# Editing a minibinder against a ModE family regulator

The starting design is a 65-residue minibinder that lays its third strand alongside a strand of the target and rests its helix against the target's helical face. The target is a ModE family transcriptional regulator from Slackia isoflavoniconvertens, possibly just one domain of it. Every structure and binding outcome here is computed, and none is measured.

Target sequence: MVTLDDISPHVKLSIGNDEANAVFGRGVAMLCRGVRDDGSLNKAAKNMGMAYSKAWRIMKQTEEAFGFCLINRDGAHGSTLTKEGALLLSAFEQLERDVNIYAERHLPEIFKTL

Starting binder sequence: MRIVIPGPGYSVEVRIKNKGNSIDIEVRIRFSPDGSNSEVIFDAVRVLLRLALEELERRLAEERQ

Predicted structure:
Amino acid sequence: MVTLDDISPHVKLSIGNDEANAVFGRGVAMLCRGVRDDGSLNKAAKNMGMAYSKAWRIMKQTEEAFGFCLINRDGAHGSTLTKEGALLLSAFEQLERDVNIYAERHLPEIFKTL
Amino acid sequence: MRIVIPGPGYSVEVRIKNKGNSIDIEVRIRFSPDGSNSEVIFDAVRVLLRLALEELERRLAEERQ
């Protein structure tokens, strides 16, 4: 039996442009977060259970779609976020927090209405 | 339920669905990556998101009446 206590909101947030096929979603955000926090795209991919080559391909495809880089290729010292990457990640985290707070406050009303 | 609030060169779309074992809230932020001041755009996007959530709340209240 499913009750309100057993139901949680599942938030899916994306930032992008459908015409350019540019999407900054949870996956890219997690990779960027790992670069910010751990200094390494390889570590970020490993923590997500993702092959490094796939993480790099996703990052490269995303950067090409947006038209700017999200990470710096620092080589010898790992990776860091570009200004644009840091801004998108910060915006994503703030927006995700806002939606999660709303959902938690209004979950009972949402469940009863829908 | 689907709410879209447009802005100049950007928009916020919110979709909400009851999946039985979860409530799915999908938020899509759209903007043109034309090199404009991204920080100002994201500040405006946060305002649009708040408006979209307020509109969602209003519609949920109407459906309960």
């Amino acid at each position: 039996m499913v009750t309100l206590d057993d139901i949680s909101p599942h938030v899916k947030l994306s930032i992008g442009n459908d015409e350019a096929n540019a999407v900054f979603g949870r996956g890219v955000a997690m990779l960027c977060r790992g670069v910010r926090d751990d200094g390494s795209l390889n570590k970020a991919a490993k923590n997500m259970g993702m092959a490094y080559s796939k993480a790099w391909r996703i990052m490269k495809q995303t950067e090409e779609a947006f038209g700017f880089c999200l990470i710096n290729r620092d080589g010898a010292h790992g990776s860091t976020l570009t200004k644009e990457g840091a801004l998108l990640l910060s915006a994503f985290e703030q927006l995700e927090r806002d939606v999660n707070i709303y959902a938690e406050r209004h979950l009972p009303e949402i469940f009863k209405t829908l | 339920m689907r709410i879209v609030i447009p802005g100049p060169g950007y928009s916020v779309e919110v979709r909400i669905k009851n999946k039985g074992n979860s409530i799915d809230i999908e938020v899509r932020i759209r903007f043109s990556p034309d090199g404009s001041n991204s920080e100002v755009i994201f500040d405006a996007v946060r305002v649009l998101l708040r408006l979209a959530l307020e509109e969602l709340e209003r519609r949920l209240a109407e459906e309960r009446q």

The binder's I23, I25, V27, I29 and F31 make backbone hydrogen bonds along the target's S8 to G16, while their side chains meet nonpolar target residues. The binder's helix, from F42 to E63, runs along the target from L87 to T113. Each variant carries one binder edit and is compared with the parent sequence, meaning the best design so far.

## V27L

V27L would impair recognition of the target. True?

True, recognition is predicted to suffer. The binder's V27 pairs its backbone with the target's K12 and S14 and sets its side chain against L13 and V99. With leucine, no reliable complex emerges. Leucine is longer and lacks the branch next to the backbone that suits valine to strands, so either difference could matter.

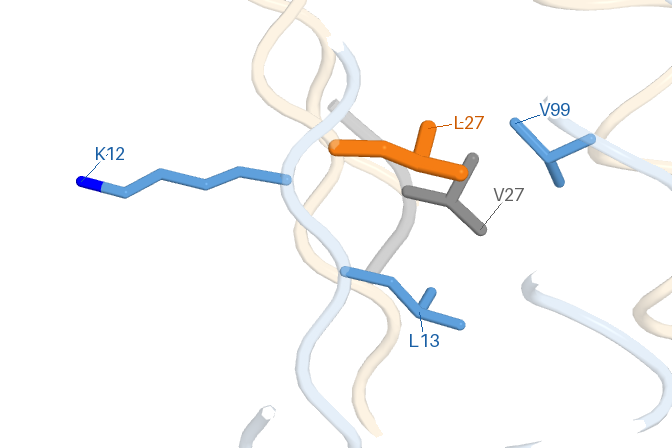
V27L near the target's K12, L13 and V99, with the old side chain gray, the new one orange and target residues blue. Dashes in these pictures mark polar contacts in a single prediction; the text counts only contacts that most of the models share.

## I25T

Can you tell whether I25T damages the interface?

Yes, predicted binding suffers badly. The binder's I25 hydrogen-bonds through its backbone to the target's H10 and K12, and its side chain rests on A103. The threonine variant has no dependable placement on the target. Threonine keeps the branching but is smaller and carries a hydroxyl, which suggests that this site needs nonpolar bulk.

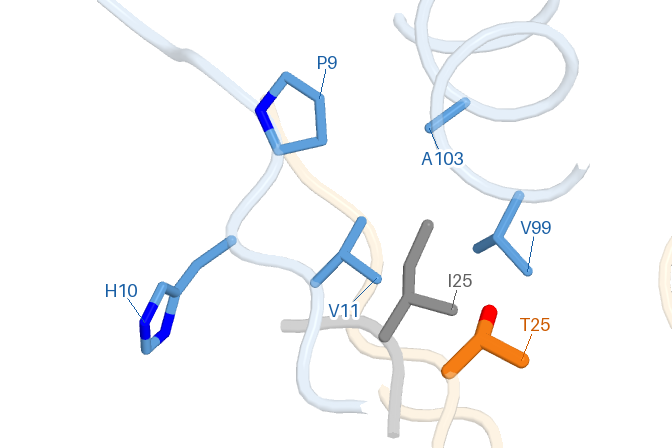
I25T laid onto the earlier design's pose, with the target's P9, H10, V11, V99 and A103.

## V27W

Does V27W tend to improve or spoil binding?

It tends to spoil predicted binding. Where the binder's valine fits against the target's L13 and V99, tryptophan leaves the position of the whole binder uncertain. Its double ring probably needs more room than the space between the target's strand and helix allows.

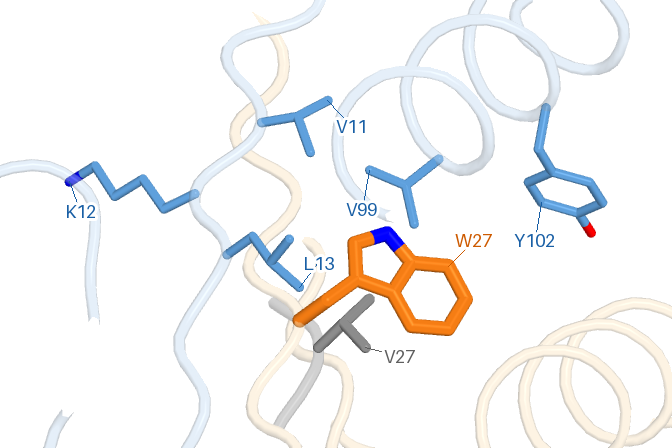
V27W with the target's V11, K12, L13, V99 and Y102.

## V27F

How does the V27F variant bind compared with the parent sequence?

It is predicted to bind more weakly. The binder's F27 keeps the backbone bonds to the target's K12 and S14 and still meets V99, but loses L13. Elsewhere, the binder's M1 reaches the target's T113, and the binder's R46 loses its salt bridge to the target's D98. Leucine, tryptophan and phenylalanine all do worse than valine, pointing to a site that prefers a compact side chain.

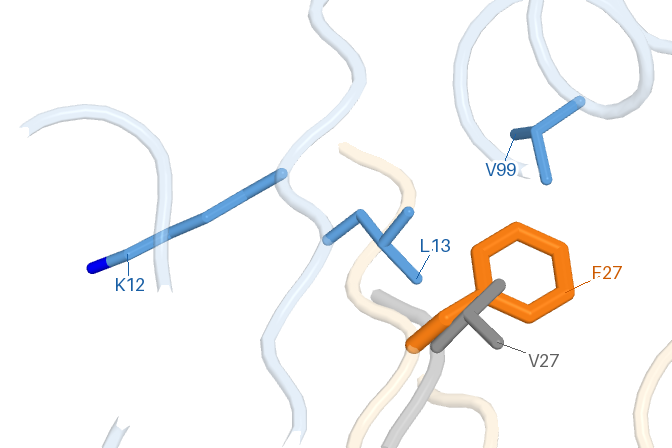
V27F with the target's K12, L13 and V99.

## N21D

Which direction does affinity move with N21D?

Downward, in the prediction. The binder's N21 lies in a loop and only grazes the target's D6 and I7. Aspartate brushes these along with V2 and S8, forming nothing firm, and the binder's R46 loses its hydrogen bond to the target's Q94. A negative charge near the target's acidic D6 may be unwelcome, though such faint contacts do not settle the cause.

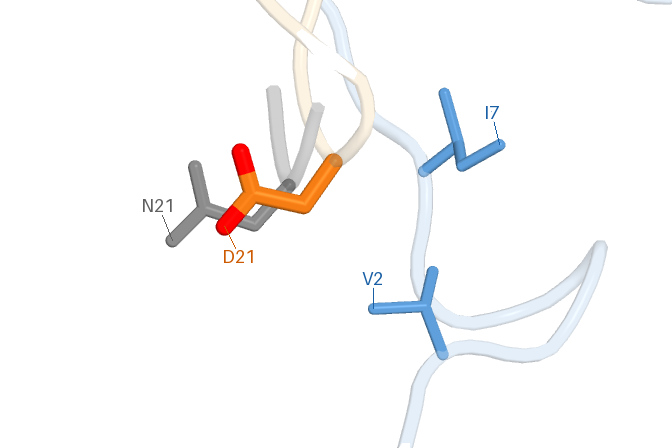
N21D with the target's V2 and I7.

## L56W

Is this binder improved by L56W?

It appears not; predicted binding worsens sharply. L56, on the binder's helix, leans against the target's Y102, whereas the tryptophan variant finds no convincing bound arrangement. The large, rigid ring may keep the two proteins' helices from settling together.

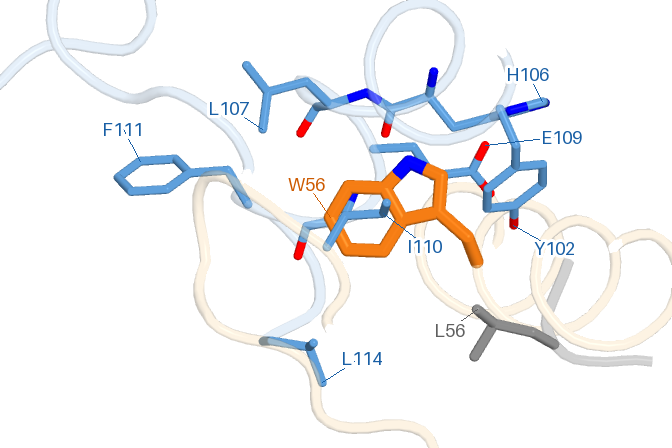
L56W laid onto the earlier design's pose, with the target's Y102, H106, L107, E109, I110, F111 and L114.

## R30W

R30W would impair recognition of the target. True?

True, modelled recognition declines. R30, on the binder's pairing strand, lies against the target's D18 and forms a salt bridge with it. Tryptophan cannot supply that positive charge, and the resulting complex is too uncertain to read. A flexible, polar side chain seems better suited to this acidic loop.

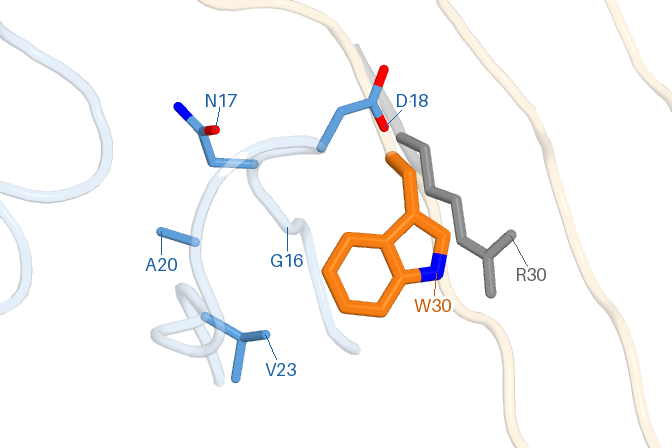
R30W with the target's G16, N17, D18, A20 and V23.

## E57D

Can you tell whether E57D damages the interface?

No, it is predicted to benefit binding. E57, on the binder's helix, makes only glancing contact with the target's Y102 and H106. Aspartate hydrogen-bonds to both and also lies against Y102. The charge is unchanged, so the shorter side chain probably places its carboxylate better for these partners.

Elsewhere, the binder's I23 gains contact with the target's I7, while the binder's F42 loses the target's L87. E57D becomes part of the parent sequence.

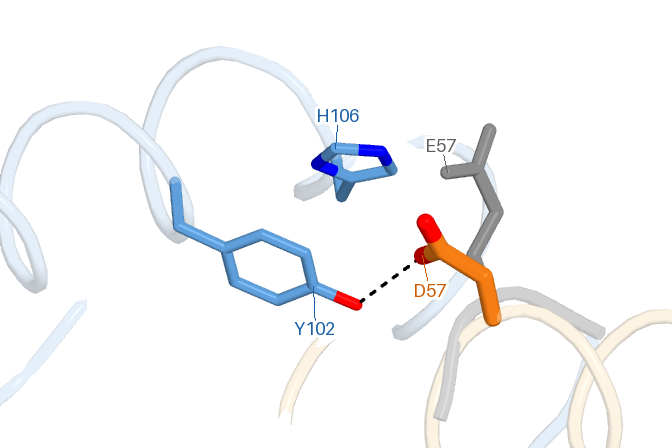
E57D with the target's Y102 and H106.

## I29L

Does I29L tend to improve or spoil binding?

It tends to spoil it, by prediction. Either residue at this binder position pairs its backbone with the target's S14 and G16 and touches I15, so the contacts do not explain the decline. Isoleucine's greater preference for strands is one possible reason.

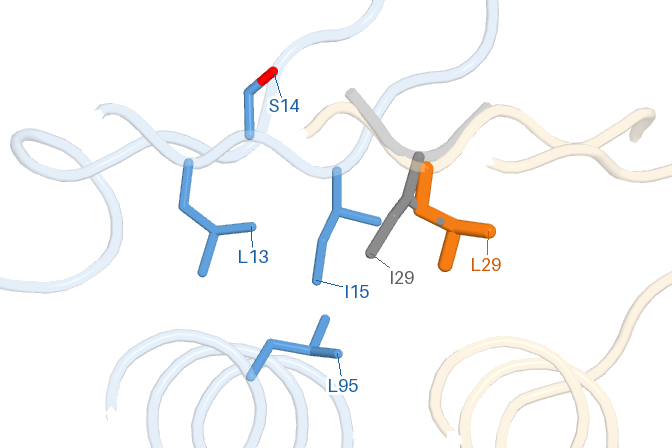
I29L with the target's L13, S14, I15 and L95.

## F31S

How does the F31S variant bind compared with the parent sequence?

It is predicted to bind far more weakly. The binder's F31 covers the target's I15 and F66 at the end of the paired strands. Serine keeps the backbone bond to the target's G16 but gives up both side-chain contacts, likely leaving a nonpolar patch unfilled. The binder's N18 also loses a hydrogen bond to the backbone of the target's F111, and the binder's E39 leaves the target's L87.

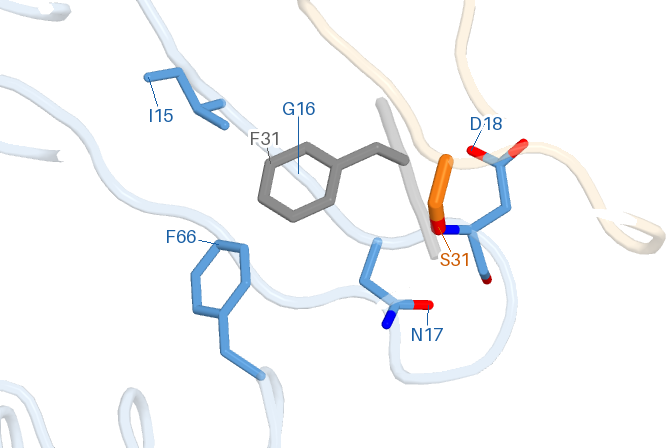
F31S with the target's I15, G16, N17, D18 and F66.

## S22D

Which direction does affinity move with S22D?

Steeply downward, in the prediction. S22, on the binder's pairing strand, touches the target's H10, and aspartate keeps that contact while adding a hydrogen bond. The binder's F31 also gains backbone bonding to the target's D18, and its V45 reaches the target's I15.

However, the binder's I23 and I29 lose the target's L107 and I15, respectively, and its N18 loses the bond to the target's F111. Aspartate is generally a poor strand former, and may unsettle the packing enough to outweigh the new bonds.

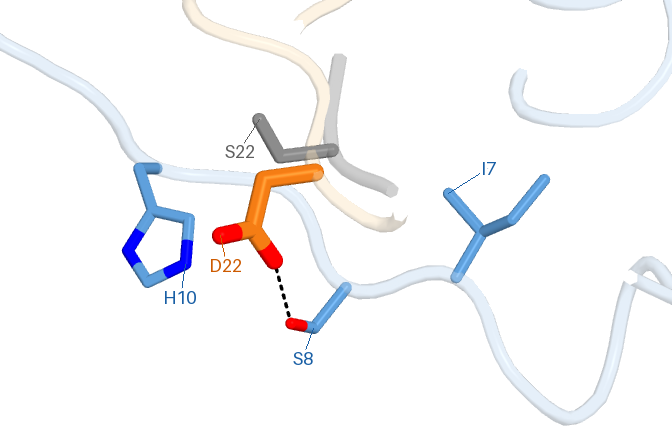
S22D with the target's I7, S8 and H10.

## G20T

Is this binder improved by G20T?

It appears not; predicted binding is much worse. The binder's G20 sits in a loop, skimming the target's V2, I7 and F111, and threonine skims only I7. The binder's N18 loses its bond to the target's F111, and the binder's D57 now bonds to the target's Y102 through the backbone instead. Glycine permits turn shapes that threonine resists, so the cost may lie in the binder's own loop.

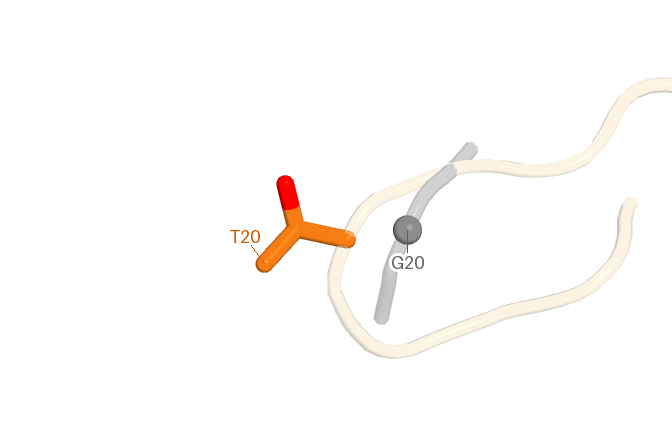
G20T, with no target residue close enough to be drawn.

## D57A

D57A would impair recognition of the target. True?

True, and the predicted loss is large. Alanine removes the carboxylate through which the binder's D57 bonds to the target's Y102 and H106, and no trustworthy complex results. Since aspartate outperforms both glutamate and alanine, the position appears to want a hydrogen-bonding group at just the right reach.

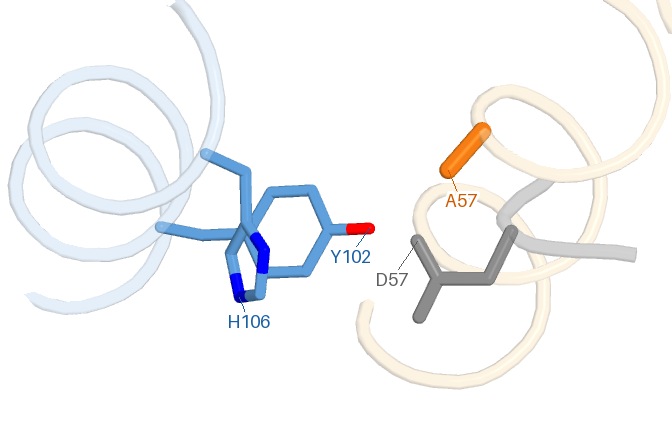
D57A with the target's Y102 and H106.

## S38N

Can you tell whether S38N damages the interface?

No, binding is expected to benefit. At this position on the binder's helix, serine and asparagine alike only brush the target's L87, so direct contact does not account for the gain. The binder's I29 regains the target's L95, and its F42 regains the target's L87, perhaps through a small shift in how the binder sits. S38N joins E57D in the parent sequence.

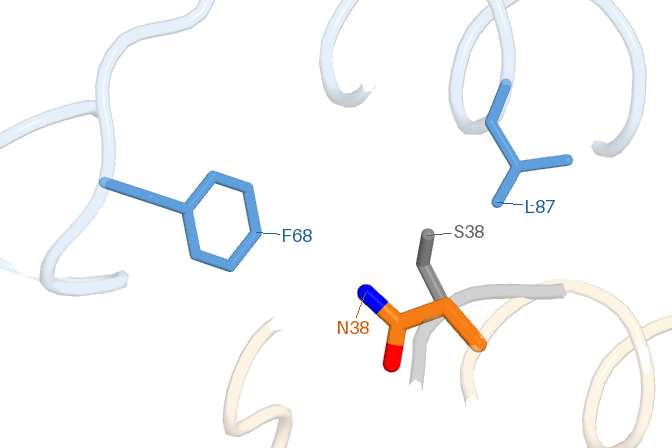
S38N with the target's F68 and L87.

## P33K

Does P33K tend to improve or spoil binding?

It tends to spoil modelled binding. P33, in the loop after the binder's pairing strand, nestles against the target's F66 and F68. Lysine loses both and merely grazes the target's N17, E64 and A65, while the binder's R46 loses its bond to the target's Q94. Proline's rigid, nonpolar ring probably suits the aromatic patch better than a flexible, charged chain does.

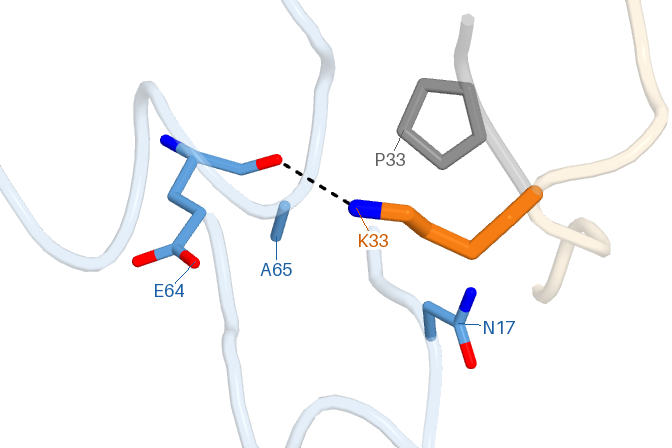
P33K, with the old binder laid onto the new pose, near the target's N17, E64 and A65.

## N21L

How does the N21L variant bind compared with the parent sequence?

It is predicted to bind more tightly. The binder's N21 hardly reaches the target's I7, but leucine settles against the target's V2 and forms a backbone hydrogen bond with S8. With aspartate having done worse than asparagine, this loop position seems to favor a nonpolar side chain.

The bond between the binder's R46 and the target's Q94 disappears here too, so its loss is a weak explanation for the declines with N21D and P33K. N21L is carried into the parent sequence.

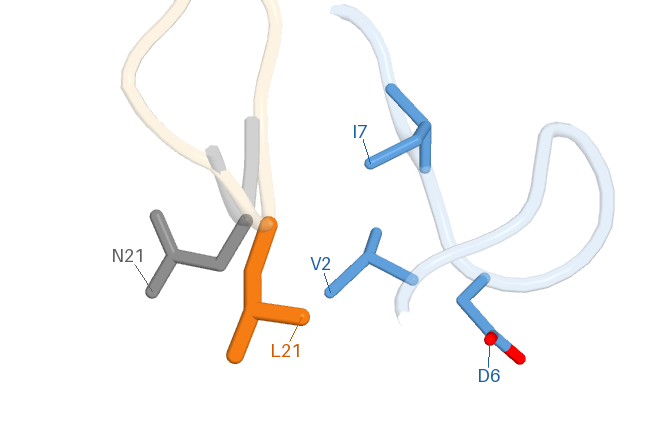
N21L with the target's V2, D6 and I7.

## F42I

Which direction does affinity move with F42I?

Far downward, as computed. F42, on the binder's helix, spans the target's L87, L88 and A91, while isoleucine meets only L87 and A91. The binder's N38 moves against the target's L87, but the binder's F31 loses the target's F66. The broad aromatic ring seems to fill this site in a way that a smaller nonpolar side chain does not.

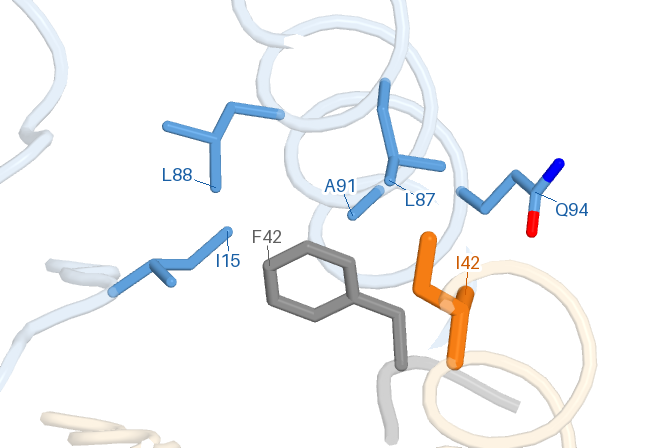
F42I with the target's I15, L87, L88, A91 and Q94.

## The resulting design

The best design overall combines N21L, S38N and E57D. It is predicted to bind far better than the starting design, and its modelled interface is a confident one.

Resulting binder sequence: MRIVIPGPGYSVEVRIKNKGLSIDIEVRIRFSPDGSNNEVIFDAVRVLLRLALEELDRRLAEERQ

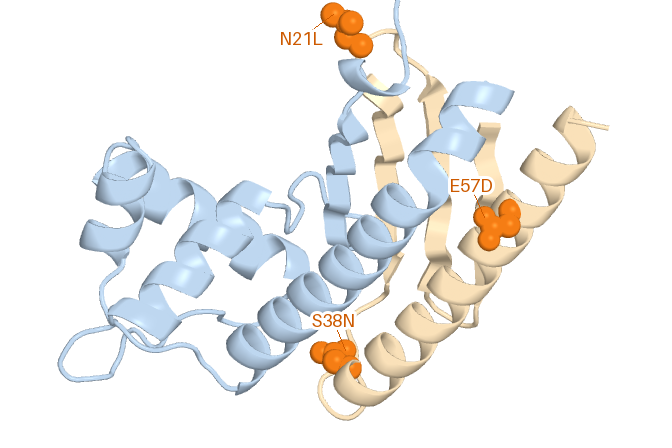
The whole final complex, with the target pale blue, the binder pale orange and the side chains that differ from the start as orange spheres.

## What this target wants

The predictions favor a binder strand paired with the target's S8 to G16, with nonpolar side chains sized to their sites. That means isoleucine at binder positions 25 and 29, compact valine at 27 and phenylalanine at 31. Around the strand, they favor glycine at 20, leucine at 21 against the target's V2, serine at 22, arginine at 30 beside the target's D18, and proline at 33 against the target's F66 and F68.

On the binder's helix, they favor phenylalanine at 42 across the target's L87, L88 and A91, leucine at 56 against Y102, and aspartate at 57 bonding to Y102 and H106. Asparagine at 38 helps, probably indirectly.

The predictions count against extra bulk at binder positions 27 and 56, tryptophan at 30, smaller side chains at 25, 31 and 42, and aspartate at 21 or 22. They also disfavor removing the carboxylate at 57, or swapping the loop glycine and proline for threonine and lysine.